# Redesigning a nanobody against a PaaI family thioesterase

The target is a bacterial PaaI family thioesterase, shown here as a sequence that may be one domain of it.

Target sequence: MDGLEFLRSIADGRSPQAPISLTLGFTLVSADPGTVVFEAETGEHLYNPMGTVHGGYFATLLDSALGCAVMSRLREGMAYATAQLNVNLLRPATEATGRLRVVGTAIHIGRTLGTAEAQVVGAHDGKLYAHGTTTCSIFPLQAS

Starting nanobody, numbered sequentially along the chain as shown: EVQLVESGGGLVQAGGSLRLSCVASGISFGNTAMAWYRQPPGNERDWVATIINTVKFYADSVKGRFTVSRDNAKNTLYLQMNSLEPEDTATYYCWDLIRDIWGQGTLVTVSS

The two are predicted to dock like this:
């Protein structure tokens, strides 16, 4: 099973969502070659002490979409590891913001390096809340 | 300097169609996050549609009637508006979400 087929199995409900996704309330909803989409909730369980959605939640959303965007272009037998995560937090969110949409897009997939970008937008207001980039190393899985 | 210029607005009867264009100058769009907003007379700007790379999102009020698209070779963002209603009357703006650049707008008037 290559990376895209695995991600589609999650998006289609044939495989479980990642445990962190279930814990925090976001789900992979679609995957295509080089592009993935998550939907994410906002709520008080995600707040910092000042009453807005924690910046770490946005970082988690971005990291998930960035990594999955790279994975969606990987052939069977290939793995990746994140080497760099860049996060820009632009706009605070609260429970009143409602759902968020996260789009991850592969920029470059080479033999040893992959790069991607991602954005977090509000599902009801269309505003940009956060965006980021990743650089991942790409390497073959070893036979056991 | 990056500039966004909207065009294609005008007067149209209810049930009609228009295609709006937003042309970027100074840079290439690439696969950036772009959006359409509209401002009805006397009201705040409302979100209409967003395109991020190939992924498209729509406000509920326009879903099924409007289609956002882009042509990167022409550096142009489009909004195809079908089945127009008087409530669609507004000045329509394009927005580059990453660079935070707005166009100057194009007026759409839908008559009964």
């Amino acid at each position: 099973m290559d990376g895209l087929e695995f991600l589609r199995s999650i998006a289609d409900g044939r495989s479980p969502q990642a445990p962190i996704s279930l814990t925090l309330g976001f789900t992979l909803v679609s995957a295509d070659p080089g592009t993935v989409v998550f939907e994410a909730e906002t709520g008080e369980h995600l707040y910092n002490p000042m009453g807005t959605v924690h910046g770490g939640y946005f970082a988690t959303l971005l990291d998930s979409a960035l990594g999955c965007a790279v994975m969606s272009r990987l052939r069977e037998g290939m793995a990746y590891a994140t080497a760099q995560l860049n996060v820009n937090l632009l706009r605070p969110a609260t429970e009143a913001t409602g759902r968020l949409r996260v789009v991850g897009t592969a920029i470059h997939i080479g033999r040893t390096l992959g790069t991607a970008e991602a954005q977090v937008v509000g599902a009801h207001d269309g505003k940009l809340y956060a965006h980021g980039t990743t650089t991942c190393s790409i390497f073959p899985l070893q036979a056991s | 300097e990056v500039q966004l210029v909207e065009s294609g607005g005008g007067l149209v009867q209810a049930g009609g169609s228009l295609r709006l264009s937003c042309v970027a100058s100074g840079i290439s769009f690439g696969n950036t996050a772009m959006a359409w907003y509209r401002q009805p007379p006397g009201n705040e700007r409302d979100w209409v549609a967003t395109i991020i790379n190939t992924v498209k999102f729509y406000a509920d009020s326009v879903k099924g009637r409007f289609t956002v698209s882009r042509d990167n070779a022409k550096n142009t963002l489009y909004l195809q508006m079908n089945s127009l209603e008087p409530e669609d009357t507004a000045t329509y703006y394009c927005w580059d979400l990453i660079r935070d650049i707005w166009g100057q707008g194009t007026l759409v008037t839908v008559s009964s």

Nothing here is measured: the structures are computed, and every effect described rests on how a structure prediction model scores the interface.

## Trial 1: N31->Y, T50->P and I52->T

The first trial changes N31 in CDR1 together with T50 and I52 in CDR2. The triple mutant is predicted to bind far more weakly than the starting design, which stays as the parent sequence.

In the parent, the binder's I52 lies against the target's V103, Q119 and V121, while N31 only grazes E117 and T50 only grazes G126. With the mutations, the model no longer places the binder reliably, so no new contacts can be read. Threonine is more polar than isoleucine and may suit the two valines less well, but with three mutations together none can be singled out.

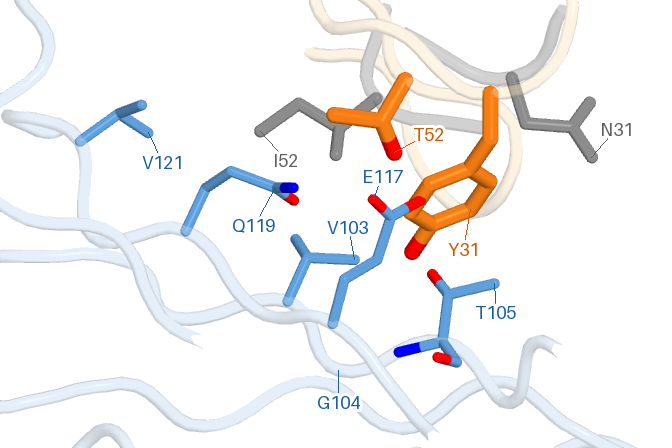
The binder's old side chains (gray) and new ones (orange) at N31->Y and I52->T, with the variant laid onto the earlier design's pose, near target residues V103, T105, E117, Q119 and V121 (blue). Each close-up shows one of several predicted models, with close polar atoms joined by dashes; some don't hold up in repeat predictions, and the text doesn't count them.

## Trial 2: F57->W and L97->F

This pair swaps one aromatic for a larger one in CDR2 and a leucine for an aromatic in CDR3. Computed binding goes down sharply, and the parent sequence is unchanged.

Before the mutations, F57 sits against the target's R101 and V103, and L97 against L128. Afterward the predicted placement is too uncertain to say what replaces those contacts. Both new side chains are bulkier, so crowding is a plausible cause, but the pair alone cannot show which position matters.

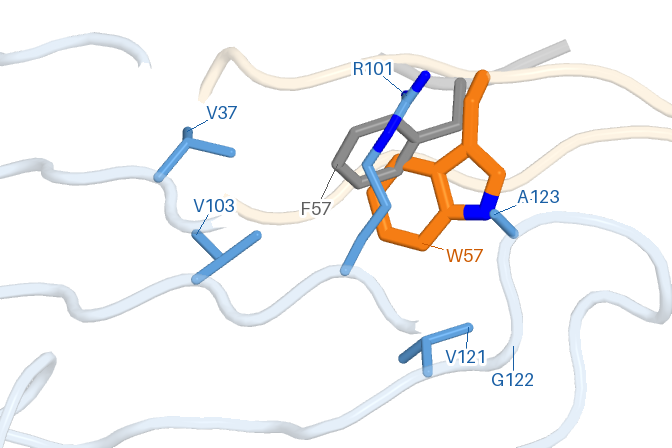
F57->W on the binder, near target residues V37, R101, V103 and V121.

## Trial 3: L97->F

Here the CDR3 mutation is made alone. It is expected to be a much weaker binder than the parent sequence, which is kept.

L97 touches the target's L128, one aliphatic side chain against another. With phenylalanine, the model again loses a dependable arrangement. The likely reading is that the larger, flat ring does not fit where leucine does. This mutation is enough by itself to cause a large predicted loss, which leaves the effect of F57->W in the previous trial unknown.

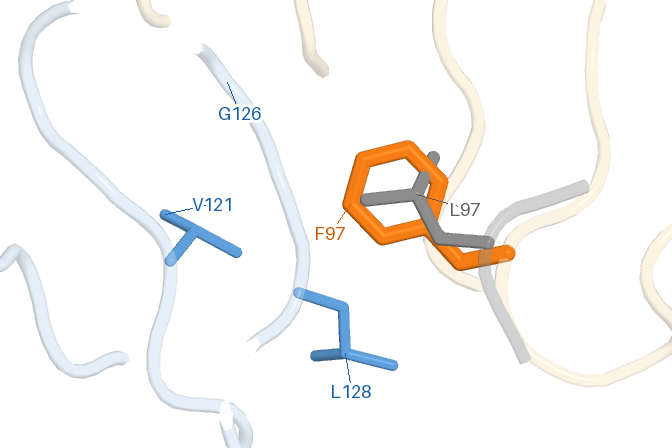
L97->F on the binder, near target residues V121, G126 and L128.

## Trial 4: I98->Y

The next residue along CDR3 changes from an aliphatic side chain to an aromatic one with a hydroxyl group. The mutation is predicted to strengthen binding, and the Y98 design becomes the new parent sequence.

I98 meets only the target's H131. Y98 keeps that contact, adds Q119 and L128, and forms a hydrogen bond with Q119. Elsewhere, the binder's F57 gains contact with V37. Tyrosine probably helps because it offers both a broad surface and a polar group, and the polar Q119 can use the latter.

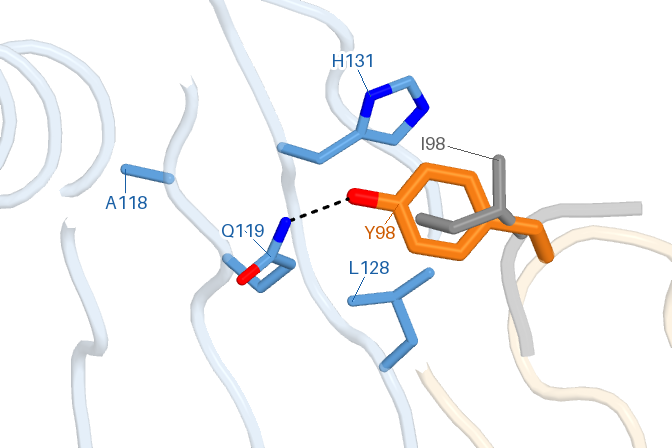
I98->Y on the binder, near target residues Q119, L128 and H131.

## Trial 5: D100->W

Still in CDR3, a small, negatively charged side chain gives way to a large aromatic one. The change is predicted to destabilize the complex severely, so the parent sequence stays as it was.

D100 has no lasting contact with the target in this parent, so there is no clear interaction whose loss would account for the result. With W100 the binder's position becomes unreliable. Tryptophan's size may be the problem, though the contacts alone do not establish it.

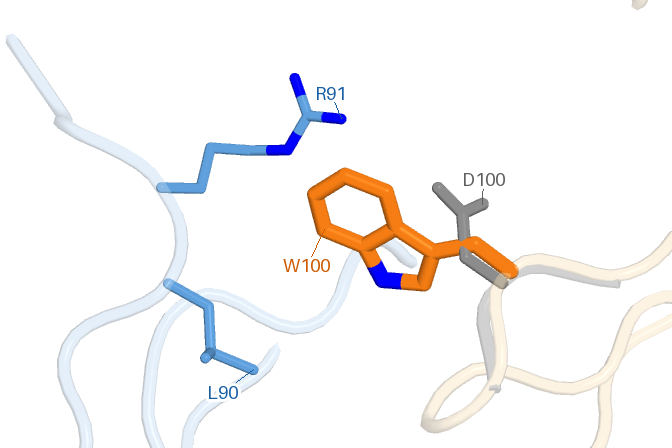
D100->W on the binder, near target residues L90 and R91.

## Trial 6: K56->T

This CDR2 mutation removes a positive charge and shortens the side chain. Predicted affinity is essentially unchanged, and the mutation is not carried forward.

Neither K56 nor T56 holds a lasting contact with the target. A neutral result is what one would expect of a side chain that takes no direct part in the interface.

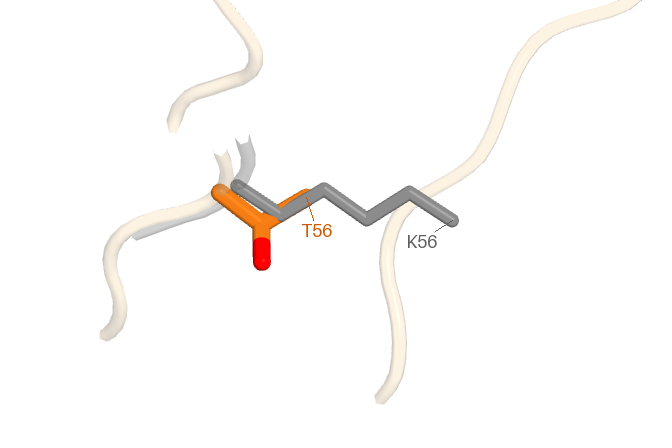
K56->T on the binder, with no target residue close enough to be drawn.

## Trial 7: S28->A and N31->S

Two CDR1 residues change to small side chains. The double mutant is expected to be a stronger binder than its parent, and both mutations are carried forward.

The contacts do not explain the gain: neither position has a lasting contact with the target before or after. An indirect effect on the loop is possible, but nothing here demonstrates one. Nor can the improvement be divided between A28 and S31, since they arrive together.

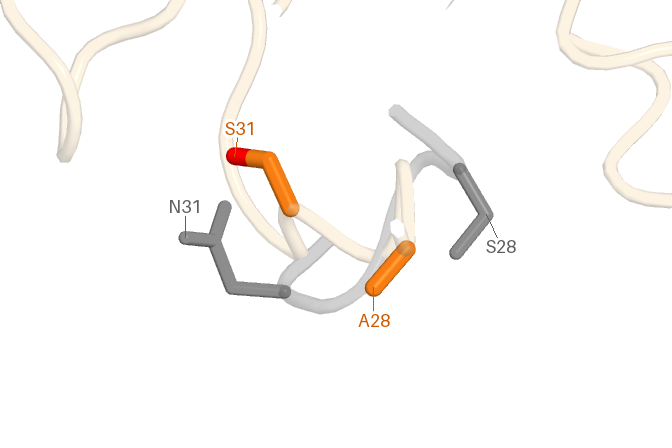
S28->A and N31->S on the binder, with no target residue close enough to be drawn.

## Trial 8: Y98->P and D100->T

Both mutations fall in CDR3, one of them at the position changed in Trial 4. Together they are predicted to weaken binding greatly, and the parent sequence keeps Y98 and D100.

Y98 hydrogen-bonds with the target's Q119 and also touches L128 and H131; P98 keeps only L128. In this parent, D100 forms a salt bridge with the target's R91, whereas T100 merely brushes it. Threonine has no charge to pair with arginine, and proline lacks tyrosine's polar group, so both changes may contribute. Their separate shares are unknown.

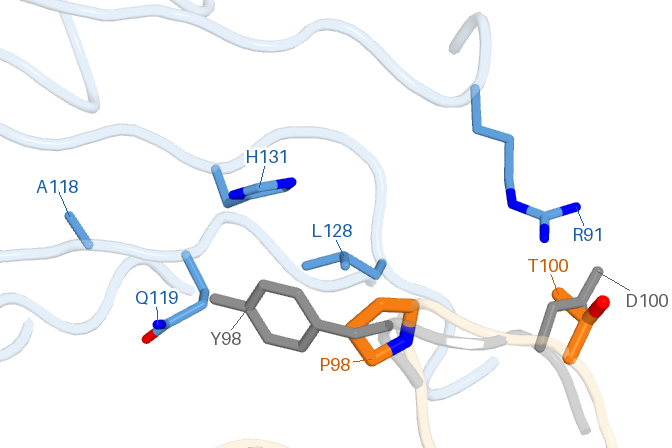
Y98->P and D100->T on the binder, near target residues R91, Q119, L128 and H131.

## Trial 9: F29->S, T32->S and Y98->I

Two CDR1 residues become serine, while position 98 returns to the isoleucine of the starting design. Computed binding goes up, and all three mutations enter the new parent sequence.

T32 only skims the target's E117 and Q119, but S32 forms hydrogen bonds with both. I98 gives up tyrosine's hydrogen bond and its contacts with Q119 and L128, keeping H131. Position 29 has no lasting contact in either form, and the framework residue W47 gains contact with H124. The new polar contacts from S32 may compensate for those lost at position 98, although no variant tests that separately.

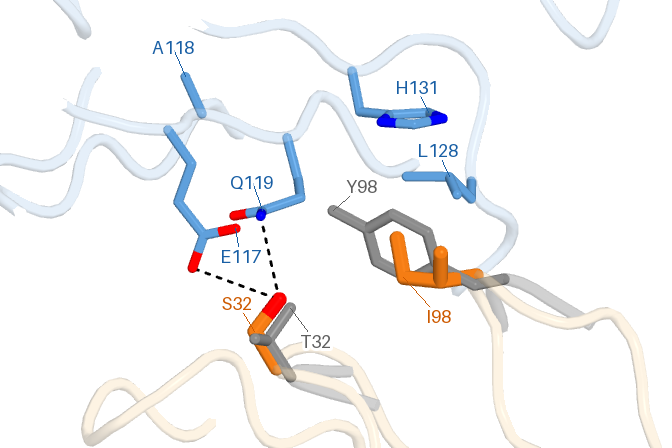
T32->S and Y98->I on the binder, near target residues E117, Q119, L128 and H131.

## Trial 10: T50->Y, I52->W and L97->I

This trial puts two large aromatics into CDR2 and exchanges one aliphatic residue for another in CDR3. The combination is expected to be a far weaker binder, and the parent sequence is retained.

T50 grazes the target's G126, I52 rests against V103, Q119 and V121, and L97 touches L128. After the mutations, the predicted arrangement is no longer trustworthy. The added bulk in CDR2 could be hard to accommodate, but L97->I changes at the same time, so the cause stays open.

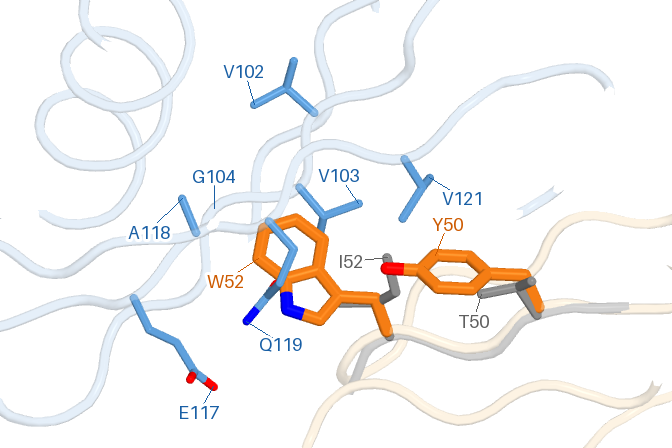
T50->Y and I52->W on the binder, with the variant laid onto the earlier design's pose, near target residues V103, Q119 and V121.

## Trial 11: K56->T and R99->K

K56->T returns, now in the newer parent sequence and paired with a CDR3 mutation that preserves positive charge. The pair leaves predicted affinity about where it was, and neither mutation is kept.

No lasting target contact appears at position 56 or 99, before or after. The neutral result fits that absence.

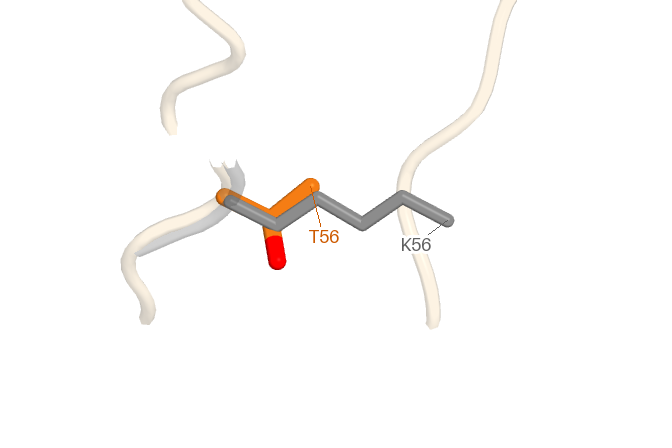
K56->T on the binder, with no target residue close enough to be drawn.

## Trial 12: R99->K

The CDR3 mutation is now made alone. It has almost no effect on computed binding, and the parent sequence keeps R99.

Arginine and lysine are both long and positively charged, and neither has a lasting contact with the target here. The exchange is mild, at a position that seems to have little direct role.

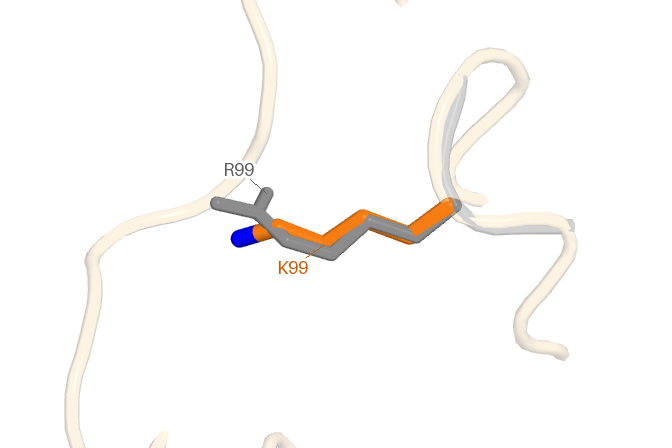
R99->K on the binder, with no target residue close enough to be drawn.

## Trial 13: N53->H, W95->Y and L97->F

One CDR2 residue and two CDR3 residues change together. The triple mutant is predicted to destabilize the complex markedly, so the parent sequence stands.

In the parent, N53 hydrogen-bonds with the target's T105 and E117, W95 lies against R91, and L97 meets L128. None of these contacts can be followed into the variant, whose placement is uncertain. L97->F alone caused a large predicted loss in the starting design, so it may well contribute here, but N53->H and W95->Y remain unresolved.

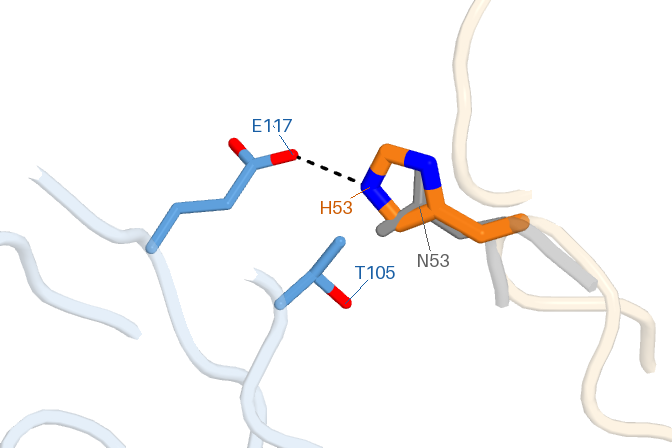
N53->H on the binder, near target residues T105 and E117.

## Trial 14: T50->H and I52->M

Both mutations are in CDR2, at positions that have already changed together. Predicted affinity is much lower, and the parent sequence is unchanged.

I52 again loses its defined contacts with the target's V103, Q119 and V121, as T50 does its slight one with G126, because the model cannot settle the variant's position. Methionine is hydrophobic like isoleucine, so polarity alone cannot explain every failure at position 52. Shape may matter too, but T50 has changed each time as well.

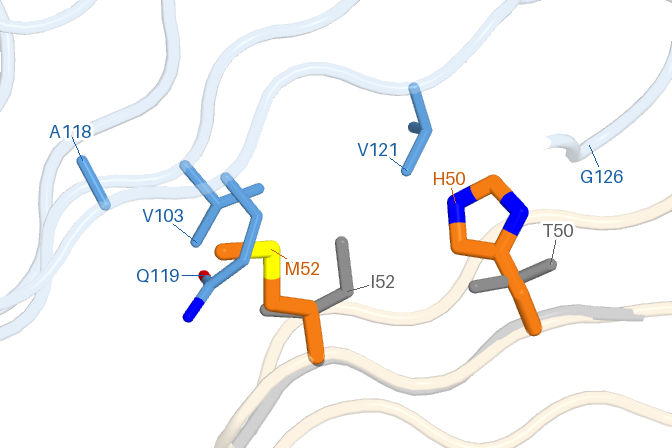
T50->H and I52->M on the binder, with the variant laid onto the earlier design's pose, near target residues V103, Q119, V121 and G126.

## Trial 15: K56->T

This time K56->T is made alone in the same parent sequence used in Trial 11. It is predicted to weaken binding substantially, and K56 stays.

The contacts offer no explanation, since neither side chain has a lasting one. The result also sits awkwardly beside Trial 11, where the same mutation was neutral alongside R99->K, itself neutral alone. The prediction at this position is best treated as unsettled.

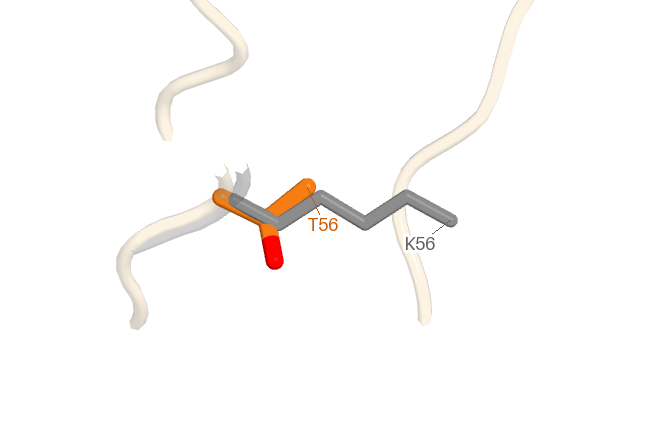
K56->T on the binder, with the old binder laid onto the new pose and no target residue close enough to be drawn.

## Trial 16: N53->K

A neutral, polar CDR2 side chain becomes a longer, positively charged one. The mutant is expected to be a much weaker binder, and the parent sequence keeps N53.

N53 touches the target's T105 and hydrogen-bonds with both T105 and E117. K53 still touches T105, but the hydrogen bonds are gone. Their loss is the likeliest reason for the decline; lysine's charge, opposite to that of E117, evidently does not make up for it in the prediction.

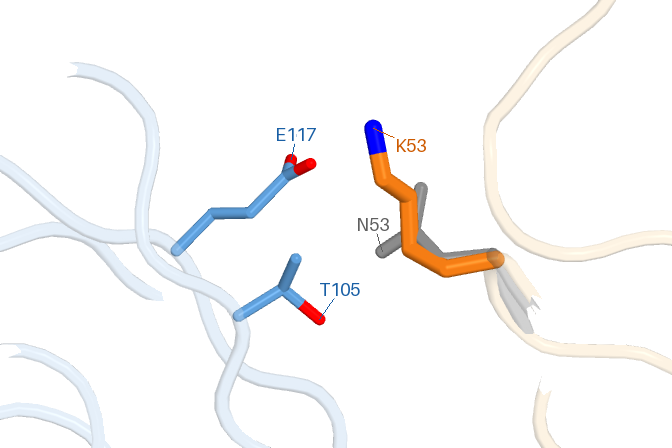
N53->K on the binder, near target residues T105 and E117.

## The overall best

The best design is the one from Trial 9. It differs from the starting nanobody by S28->A, F29->S, N31->S and T32->S, all in CDR1, and is predicted to bind far more strongly.

Final nanobody: EVQLVESGGGLVQAGGSLRLSCVASGIASGSSAMAWYRQPPGNERDWVATIINTVKFYADSVKGRFTVSRDNAKNTLYLQMNSLEPEDTATYYCWDLIRDIWGQGTLVTVSS

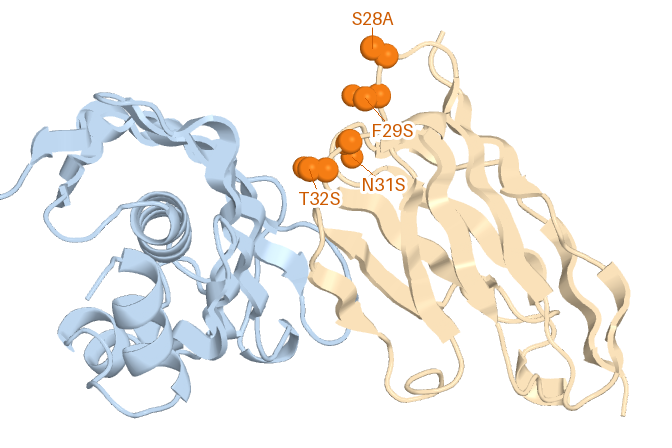
The whole final complex, with the target in pale blue, the binder in pale orange, and the side chains that differ from the start as orange spheres.

## What this target wants from a binder

The predictions favor a compact hydrophobic core framed by polar contacts. In CDR2, I52, V55 and F57 cover the target's V37, V103 and V121 and the neighboring parts of R101 and Q119. Isoleucine is the safest choice at 52, though every alternative was tried alongside a change at T50. V55 was never varied, and F57->W was never tested alone.

Beside that core, the target's T105, E117 and Q119 favor small polar partners. N53 should stay asparagine: lysine loses its hydrogen bonds and is predicted to bind much more weakly. Serine at 32 supplies hydrogen bonds to E117 and Q119, but its benefit was not isolated.

In CDR3, leucine at 97 suits L128, and phenylalanine is the clearest substitution to avoid. Position 98 depends on context, having accepted both tyrosine and isoleucine in improved designs. An acidic residue at 100 can pair with R91, and tryptophan there is predicted to be harmful. W95 also meets R91, but was changed only in combination.

The framework residues Y37 and W47 contact the loop around H124, D125 and G126, and are reasonable to preserve, though untested. K63 places a positive charge near the target's R101, a possible weakness that no trial examined. Positions without direct contacts still deserve care: small CDR1 residues accompanied predicted gains, while K56->T gave conflicting results.